# Fitting a minibinder to a Mov34/MPN/PAD-1 family protein

The surface covered by this binder is broad and varied. It includes a helical face with both nonpolar and positively charged side chains, an exposed strand edge, and a series of neighboring loops. It belongs to the target, a Mov34/MPN/PAD-1 family protein from Xanthomonadaceae. The 69-residue minibinder spreads across it with four helices, a short strand and their connecting loops.

Target sequence: MNDLLWEWSWPAVDGSVLVPASLLESLARYRQRAWNFERGGQLFIDPADPRGLVLSVATAPDGRDRAGWTWLELDPNRCKDEIRKYNSLGMRLIGHWHTHPQSVPRISTTDISSVGRFAQANAQFLENPLAVIVGQSPEPEGIQAWLFREGRPLLAQRRVMDTQS

Starting binder sequence: NLFYKGLMDPESEEEFERIVDSLYSGEEPPLYVSSSETGKPLTPEETIEFYKKEGYSDEEIEEFKRRVQ

Backbone model:
Amino acid sequence: MNDLLWEWSWPAVDGSVLVPASLLESLARYRQRAWNFERGGQLFIDPADPRGLVLSVATAPDGRDRAGWTWLELDPNRCKDEIRKYNSLGMRLIGHWHTHPQSVPRISTTDISSVGRFAQANAQFLENPLAVIVGQSPEPEGIQAWLFREGRPLLAQRRVMDTQS
Amino acid sequence: NLFYKGLMDPESEEEFERIVDSLYSGEEPPLYVSSSETGKPLTPEETIEFYKKEGYSDEEIEEFKRRVQ
Repeated sequence: MNDLLWEWSWPAVDGSVLVPASLLESLARYRQRAWNFERGGQLFIDPADPRGLVLSVATAPDGRDRAGWTWLELDPNRCKDEIRKYNSLGMRLIGHWHTHPQSVPRISTTDISSVGRFAQANAQFLENPLAVIVGQSPEPEGIQAWLFREGRPLLAQRRVMDTQS
Repeated sequence: NLFYKGLMDPESEEEFERIVDSLYSGEEPPLYVSSSETGKPLTPEETIEFYKKEGYSDEEIEEFKRRVQ
């Protein structure tokens, strides 16, 4: 059964990212309450998926991360471990996700700088990372995605996938 | 495909490990900040002010205060 719920796309960008309902439900379970620290992880795609570029994995928060109510620092070693694991399964890193204690999440200048530095340092193999931010709203706008091109965050346009077969 | 360009498809296991070790090798781990343009962590009092501006209910803010005491 096809569980793809959303398509994220960007004007003037060839291609899009397909988002399963199960991945969105996983992210929603990590939604931050006022007393939770920010949390996050990495995002992986499965290039062999015949349906297209499917966002297959959002890795769970890890206890090695450092965090506060309005900030998160991903642990580099858990991130490397995850890359080894998922690459061995044929999957590839496409970006990061994290929570914000905001109803509809906004990408901050610090988030832009951090993802931009990551993209620049890794341009050989992930020049245009995806950033997914999970806010508090249960509405579709409560989970937003940005594609980074040349250091600029481009907000995804969301389309609900057609359920007719 | 823009999303595939530069994905890690190394020529050998040795190249793969070199690439992975170079990822996240910087002195600053990925840092995400929701509350300020400067990226500095907020104190609990500053966090309360941020929550008020974001429209959190008084009950949620009181629960926050209780948990951080």

Nothing here is measured in a laboratory: structures and outcomes alike are computed. Each step makes one or more substitutions in the template, meaning the best binder so far, and is judged against it.

## Step 1: Position 4

The binder is changed from Y to F at position 4, with no net effect predicted for binding. The tyrosine lies against target residues I45, P47 and L53, whereas phenylalanine, which lacks the hydroxyl, keeps only I45. Binder F3 meanwhile reaches target V13. The first helix seems able to trade contacts at little cost. The starting design remains the template.

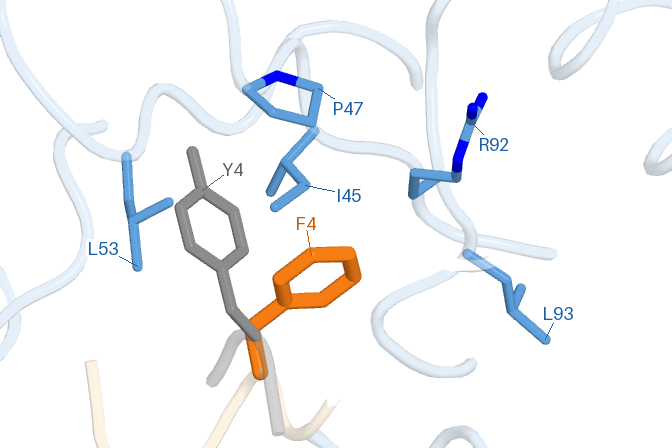
Y to F at binder position 4, with the old side chain in gray, the new one in orange, and target residues including I45, P47 and L53 in blue. In every panel, a dashed line is a polar contact in that particular model; the description keeps to bonds found in a majority of the models.

## Step 2: Position 33

The variant with V to L at position 33 is predicted to bind the target more tightly than the template does. Valine touches target T110 and makes backbone hydrogen bonds to S108 and D111. Leucine sits elsewhere, pairing its backbone with target L72 and resting against H98.

The binder's strand has in effect slipped by one residue. Binder L33 takes the place of Y32, and binder L31 now pairs with the backbone of target L74. A plausible reading is that the longer, more flexible leucine suits the site beside target H98 and supports this new alignment, or register. The variant becomes the template.

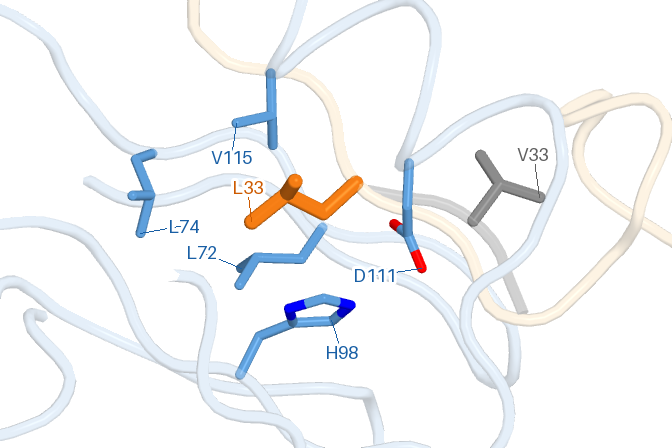
V to L at binder position 33, with the old binder laid onto the new pose, beside target L72, L74, H98, D111 and V115.

## Step 3: Position 32

The change is Y to D at position 32, and the binder's modelled hold on the target becomes far looser. In the new register, the tyrosine lies against target W71 and T110. Aspartate keeps the backbone hydrogen bond to target S114 but gives up the ring's contacts and brings a negative charge close to target E73. Binder L31 also loses its pairing with target L74. Lost packing and charge repulsion probably both contribute, and the template keeps its tyrosine.

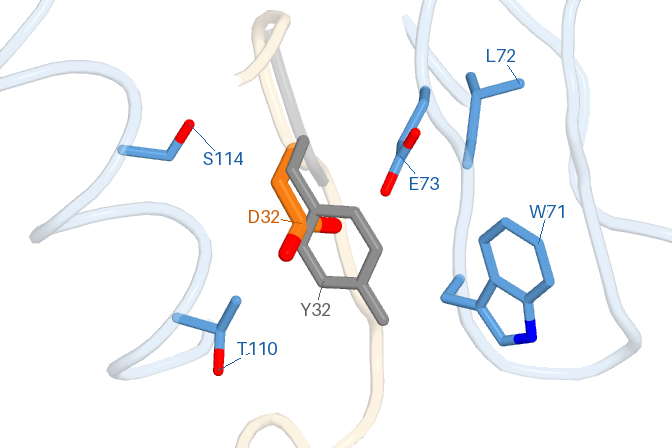
Y to D at binder position 32, near target W71, E73, T110 and S114.

## Step 4: Positions 1, 6, 20 and 37

Four substitutions arrive together: N to M at position 1, G to A at position 6, V to L at position 20 and E to D at position 37. Calculations indicate that the set favors complex formation.

Position 1 has no lasting target contact in either form, and the new alanine only grazes target L93 and F125. In the second helix, binder L20 keeps valine's contacts with target K80 and R84 and extends to the nonpolar I83. In the loop after the strand, the shorter D37 retains hydrogen bonds to target T109 and settles against it, letting go of S108 and T110.

Elsewhere, binder D9 gains a salt bridge to target R92 and binder S22 a hydrogen bond to target N122, while binder D21 loses its bridge to target R84. Fuller packing or a closer loop fit could explain the gain, but no substitution is tested alone. All four enter the template.

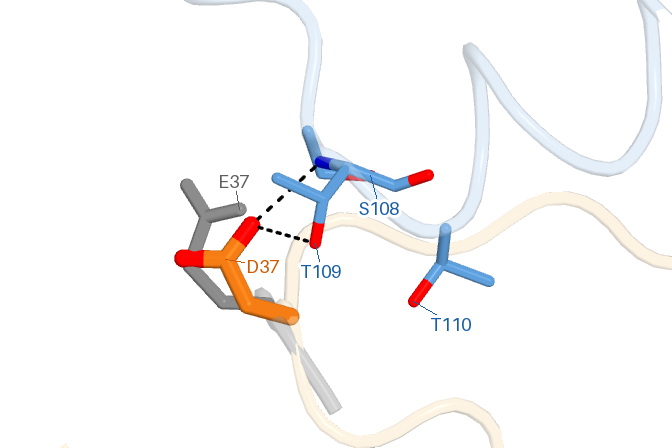
E to D at binder position 37, beside target S108, T109 and T110.

## Step 5: Position 51

The binder is changed from Y to K at position 51, and a large impairment of binding is predicted. This third-helix tyrosine lies against target A34 and P101 and hydrogen-bonds to the A34 backbone. Lysine preserves the hydrogen bond but not the packing, and binder F50 and E54 lose links to target T70 and Q102, respectively. The broad ring therefore appears to supply something that a slender, charged chain cannot. The substitution is discarded.

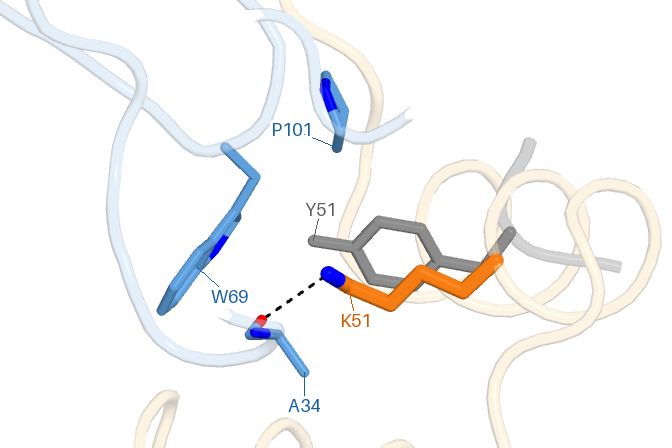
Y to K at binder position 51, with target A34, W69 and P101.

## Step 6: Positions 37 and 64

The variant with D to L at position 37 and F to W at position 64 is expected to bind far less tightly than the template. Leucine has no polar side-chain group, so only a backbone hydrogen bond to target T109 survives. Nearby, binder S34 and S36 lose backbone bonds to target H100 and T110, respectively. In the fourth helix, tryptophan meets target W69 as phenylalanine does. The contacts point toward the disturbed polar loop, although a penalty from the bulkier tryptophan cannot be excluded. Neither substitution is kept.

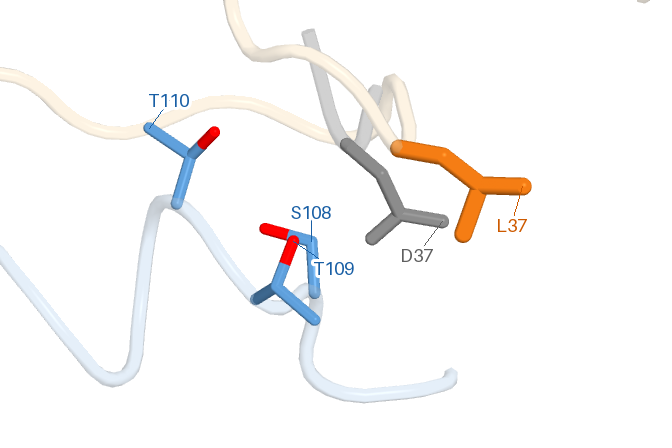
D to L at binder position 37, beside target S108, T109 and T110.

## Step 7: Position 3

The change is F to Y at position 3, and the predicted hold is neither appreciably tighter nor looser. Phenylalanine occupies a nonpolar patch formed by target W10, V17, L53 and L147. The more polar tyrosine leaves it for target E127, while binder L2 picks up target L53 and a backbone bond with D14. Either these contacts compensate or the patch contributes little. The template is unchanged.

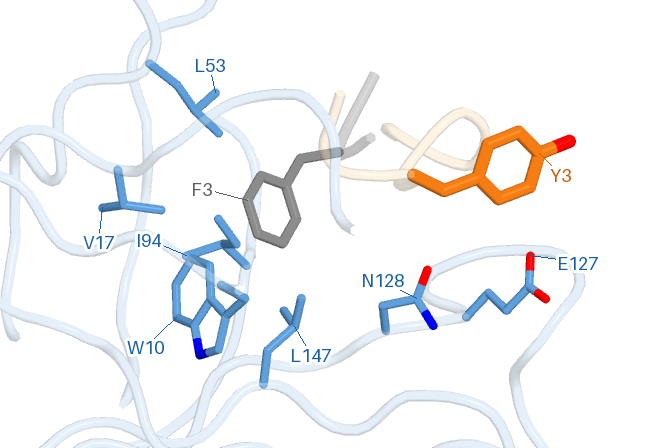
F to Y at binder position 3, among target residues including W10, V17, L53, E127 and L147.

## Step 8: Positions 36 and 39

Calculations indicate that S to M at position 36, together with G to T at position 39, disfavors complex formation. Both original loop residues make backbone hydrogen bonds to target T110. Methionine keeps its bond and adds contacts with target T70 and S108, but threonine merely brushes T110. Binder L42 also parts from target T70, and binder E54 loses its hydrogen bond to target Q102. Glycine may permit a turn that branched threonine resists, though the two effects are not separated. The pair is dropped.

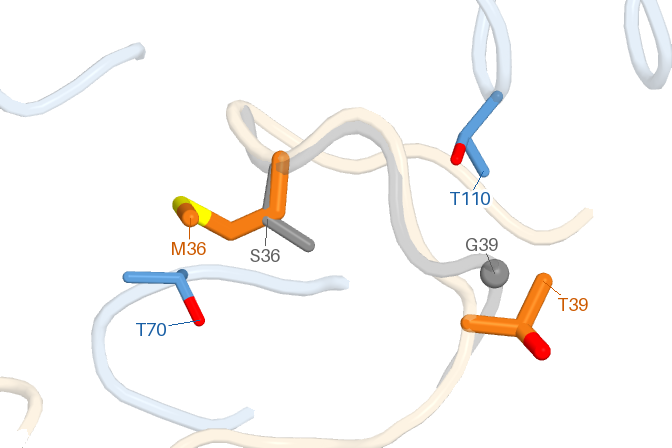
S to M at binder position 36 and G to T at position 39, with target T70 and T110.

## Step 9: Position 19

The binder is changed from I to V at position 19, with essentially no effect on computed binding. Both side chains reach from the second helix to target F125. Valine is one carbon smaller but apparently offers the ring enough nonpolar surface. The template retains isoleucine.

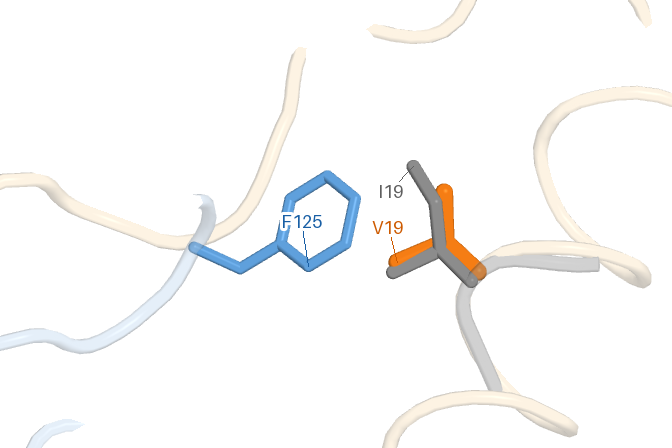
I to V at binder position 19, next to target F125.

## Step 10: Positions 4 and 56

With Y to F at position 4 and Y to I at position 56, the binder is predicted to bind more tightly than the template. Binder Y4 has no persistent contact in this template, whereas F4 meets the nonpolar target L53. In the loop between the last two helices, isoleucine keeps tyrosine's contact with target P101 but gives up A34 and the hydrogen bonds to Q136 and the P101 backbone.

Gains appear elsewhere. Binder E60 reaches target A34 and forms a salt bridge with R33, and binder D37 bridges to target R106. The smaller isoleucine may make room for binder E60. The position 4 substitution is neutral in step 1, but on a different template, so the credit stays with the pair. Both are carried forward.

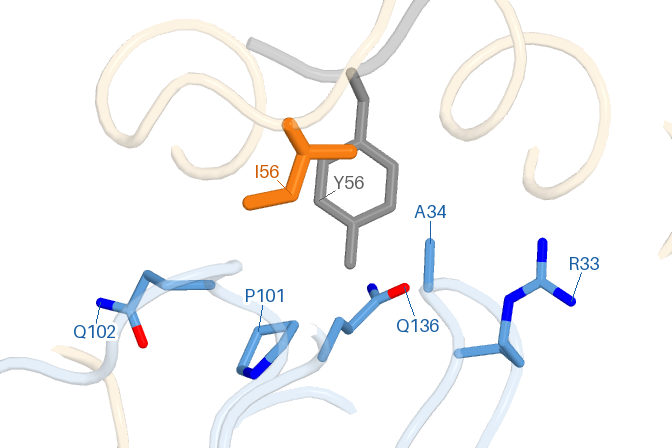
Y to I at binder position 56, with target R33, A34, P101, Q102 and Q136.

## Step 11: Position 3

The change is again F to Y at position 3, now on the updated template, and the modelled hold stays about the same. Here phenylalanine only skims target N128, and tyrosine finds no regular partner. With the ring so little engaged, an added hydroxyl probably has little to gain or disturb. Phenylalanine stays.

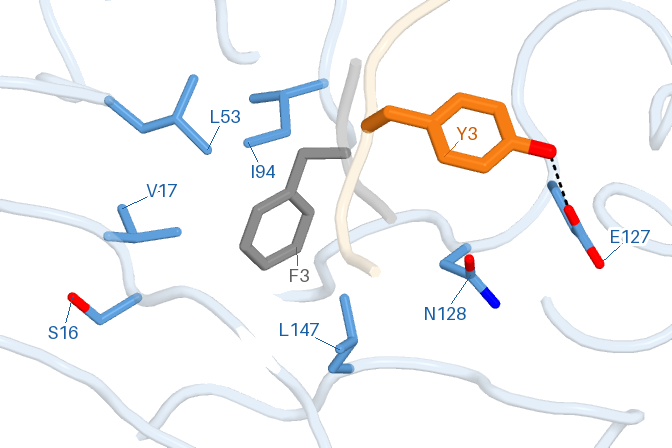
F to Y at binder position 3, with target residues including V17, L53, E127 and N128.

## Step 12: Position 2

Calculations indicate that L to P at position 2 is neutral toward complex formation. Leucine's contact with target R149 gives way to a glancing one with N128. Proline disrupts the middle of a helix but is often accepted in the first turn, which may explain the tolerance. The template keeps leucine.

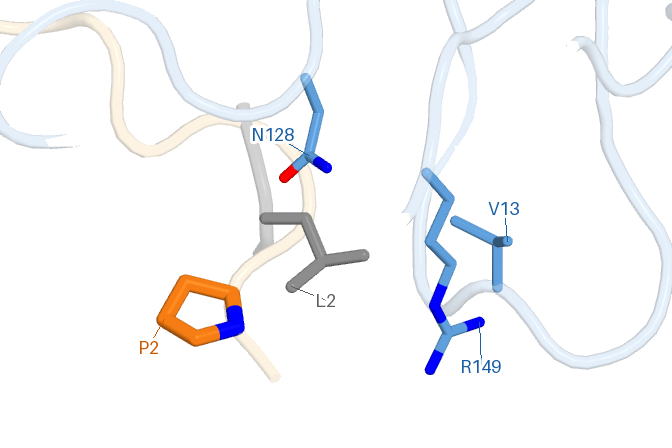
L to P at binder position 2, near target V13, N128 and R149.

## Step 13: Position 33

The binder is changed from L to E at position 33, and impaired binding is predicted. Glutamate abandons leucine's pairing with target L72 and its contacts with L74 and H98. It lies instead by target W71 and T110, hydrogen-bonding to T110 and, through its backbone, to S108 and D111, much like the original valine's placement. Binder L31 loses its pairing with target L74 as well. The strand seems to slip back, perhaps to avoid burying a charge, and a new salt bridge from binder E28 to target R117 does not make up the difference. Leucine is retained.

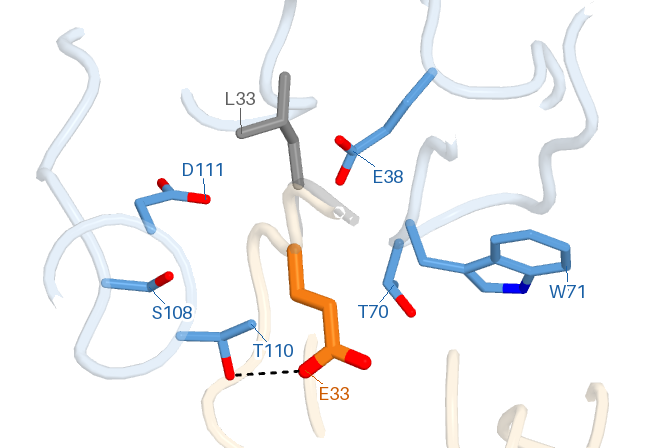
L to E at binder position 33, with the old binder laid onto the new pose, near target W71, S108, T110 and D111.

## Step 14: Position 38

The variant with T to S at position 38 is expected to bind about as tightly as the template. Either loop residue makes only marginal contact with target T110, so threonine's extra methyl group seems dispensable. Binder M8 loses a backbone bond to target R92 without evident cost. The template stands.

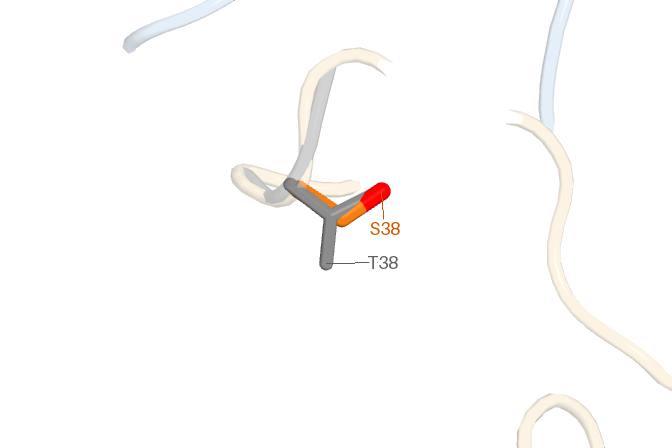
T to S at binder position 38, with no target residue close enough to be drawn.

## Step 15: Positions 2 and 3

The changes are L to P at position 2 and F to Y at position 3, and the computed hold is essentially unaltered. Proline loses leucine's contact with target R149, and the ring at position 3 moves from the fringe of target N128 to that of F125 and L126. Binder A6, L7 and M8 gain contacts nearby. The substitutions are as neutral together as apart, suggesting an adaptable binder tip. Neither is adopted.

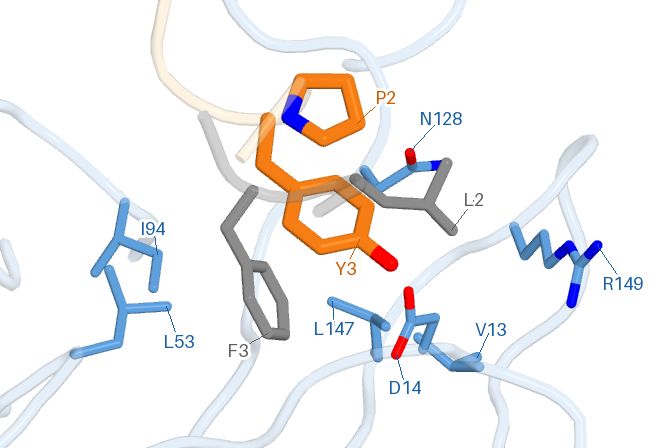
L to P at binder position 2 and F to Y at position 3, with target residues including V13, L53, N128 and R149.

## Step 16: Positions 33 and 50

Calculations indicate that L to P at position 33, combined with F to Y at position 50, disfavors complex formation. Proline still pairs with target L72 and touches H98, but its packing shifts from L74 to L72, and binder Y32 loses target T110. In the third helix, tyrosine keeps phenylalanine's contact with target T70 and adds a hydrogen bond to Q102. Proline, which is rigid and lacks a backbone NH, generally suits strands poorly and is the likelier cause, though it is not tested alone. Both substitutions are set aside.

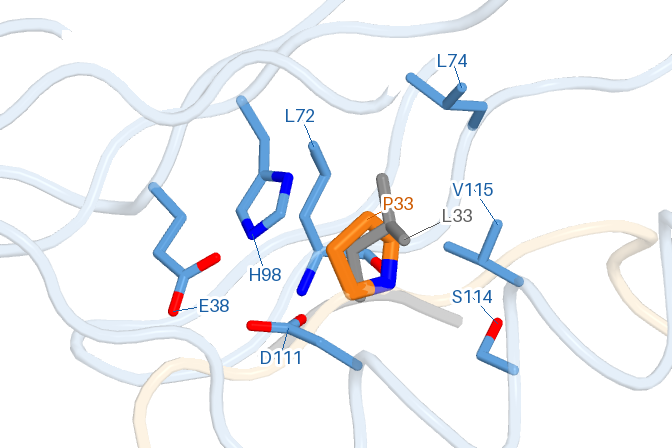
L to P at binder position 33, among target residues including L72, L74 and H98.

## The resulting design

The best design is the template established in step 10, which is predicted to bind far better than the starting binder. It carries M1, F4, A6, L20, L33, D37 and I56.

Final binder sequence: MLFFKALMDPESEEEFERILDSLYSGEEPPLYLSSSDTGKPLTPEETIEFYKKEGISDEEIEEFKRRVQ

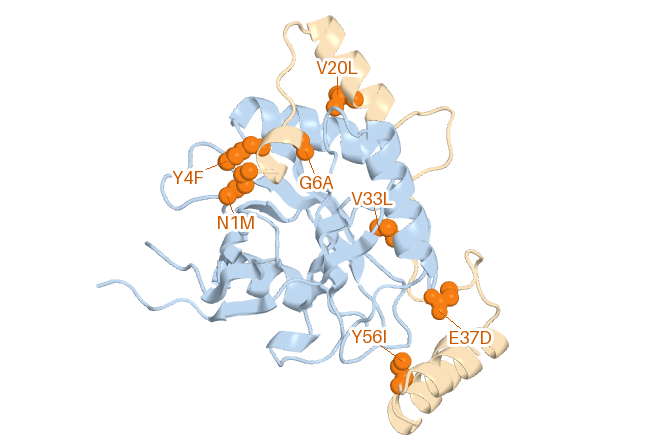
The whole final complex, with the target in pale blue, the binder in pale orange and the side chains that differ from the start as orange spheres.

## What this target wants from a binder

At the center, the predictions favor a binder backbone paired with target L72 and L74. Leucine is the best of the residues tried at binder position 33, with an aromatic ring at position 32 against target W71. In the following loop, they favor a hydrogen-bonding acidic residue at position 37, within reach of target T109 and R106, and the small S36 and G39 on either side.

On one flank, the favored design places nonpolar residues at positions 19 and 20 against target F125 and I83, with isoleucine or valine serving equally at 19. Binder F16, L23 and Y24 also cover this face, though they are never varied. On the other flank, the predictions favor tyrosine at position 51 against target A34 and P101, while position 56 can do without its ring and hydroxyl.

The substitutions to avoid are acidic residues at positions 32 and 33 and lysine at 51. Proline at 33, leucine at 37 and larger residues at 36 and 39 are also suspect, although that evidence comes from paired changes. Positions 2, 3 and 38 accept the alternatives tried, so the predictions allow more freedom there than in the strand or at position 51.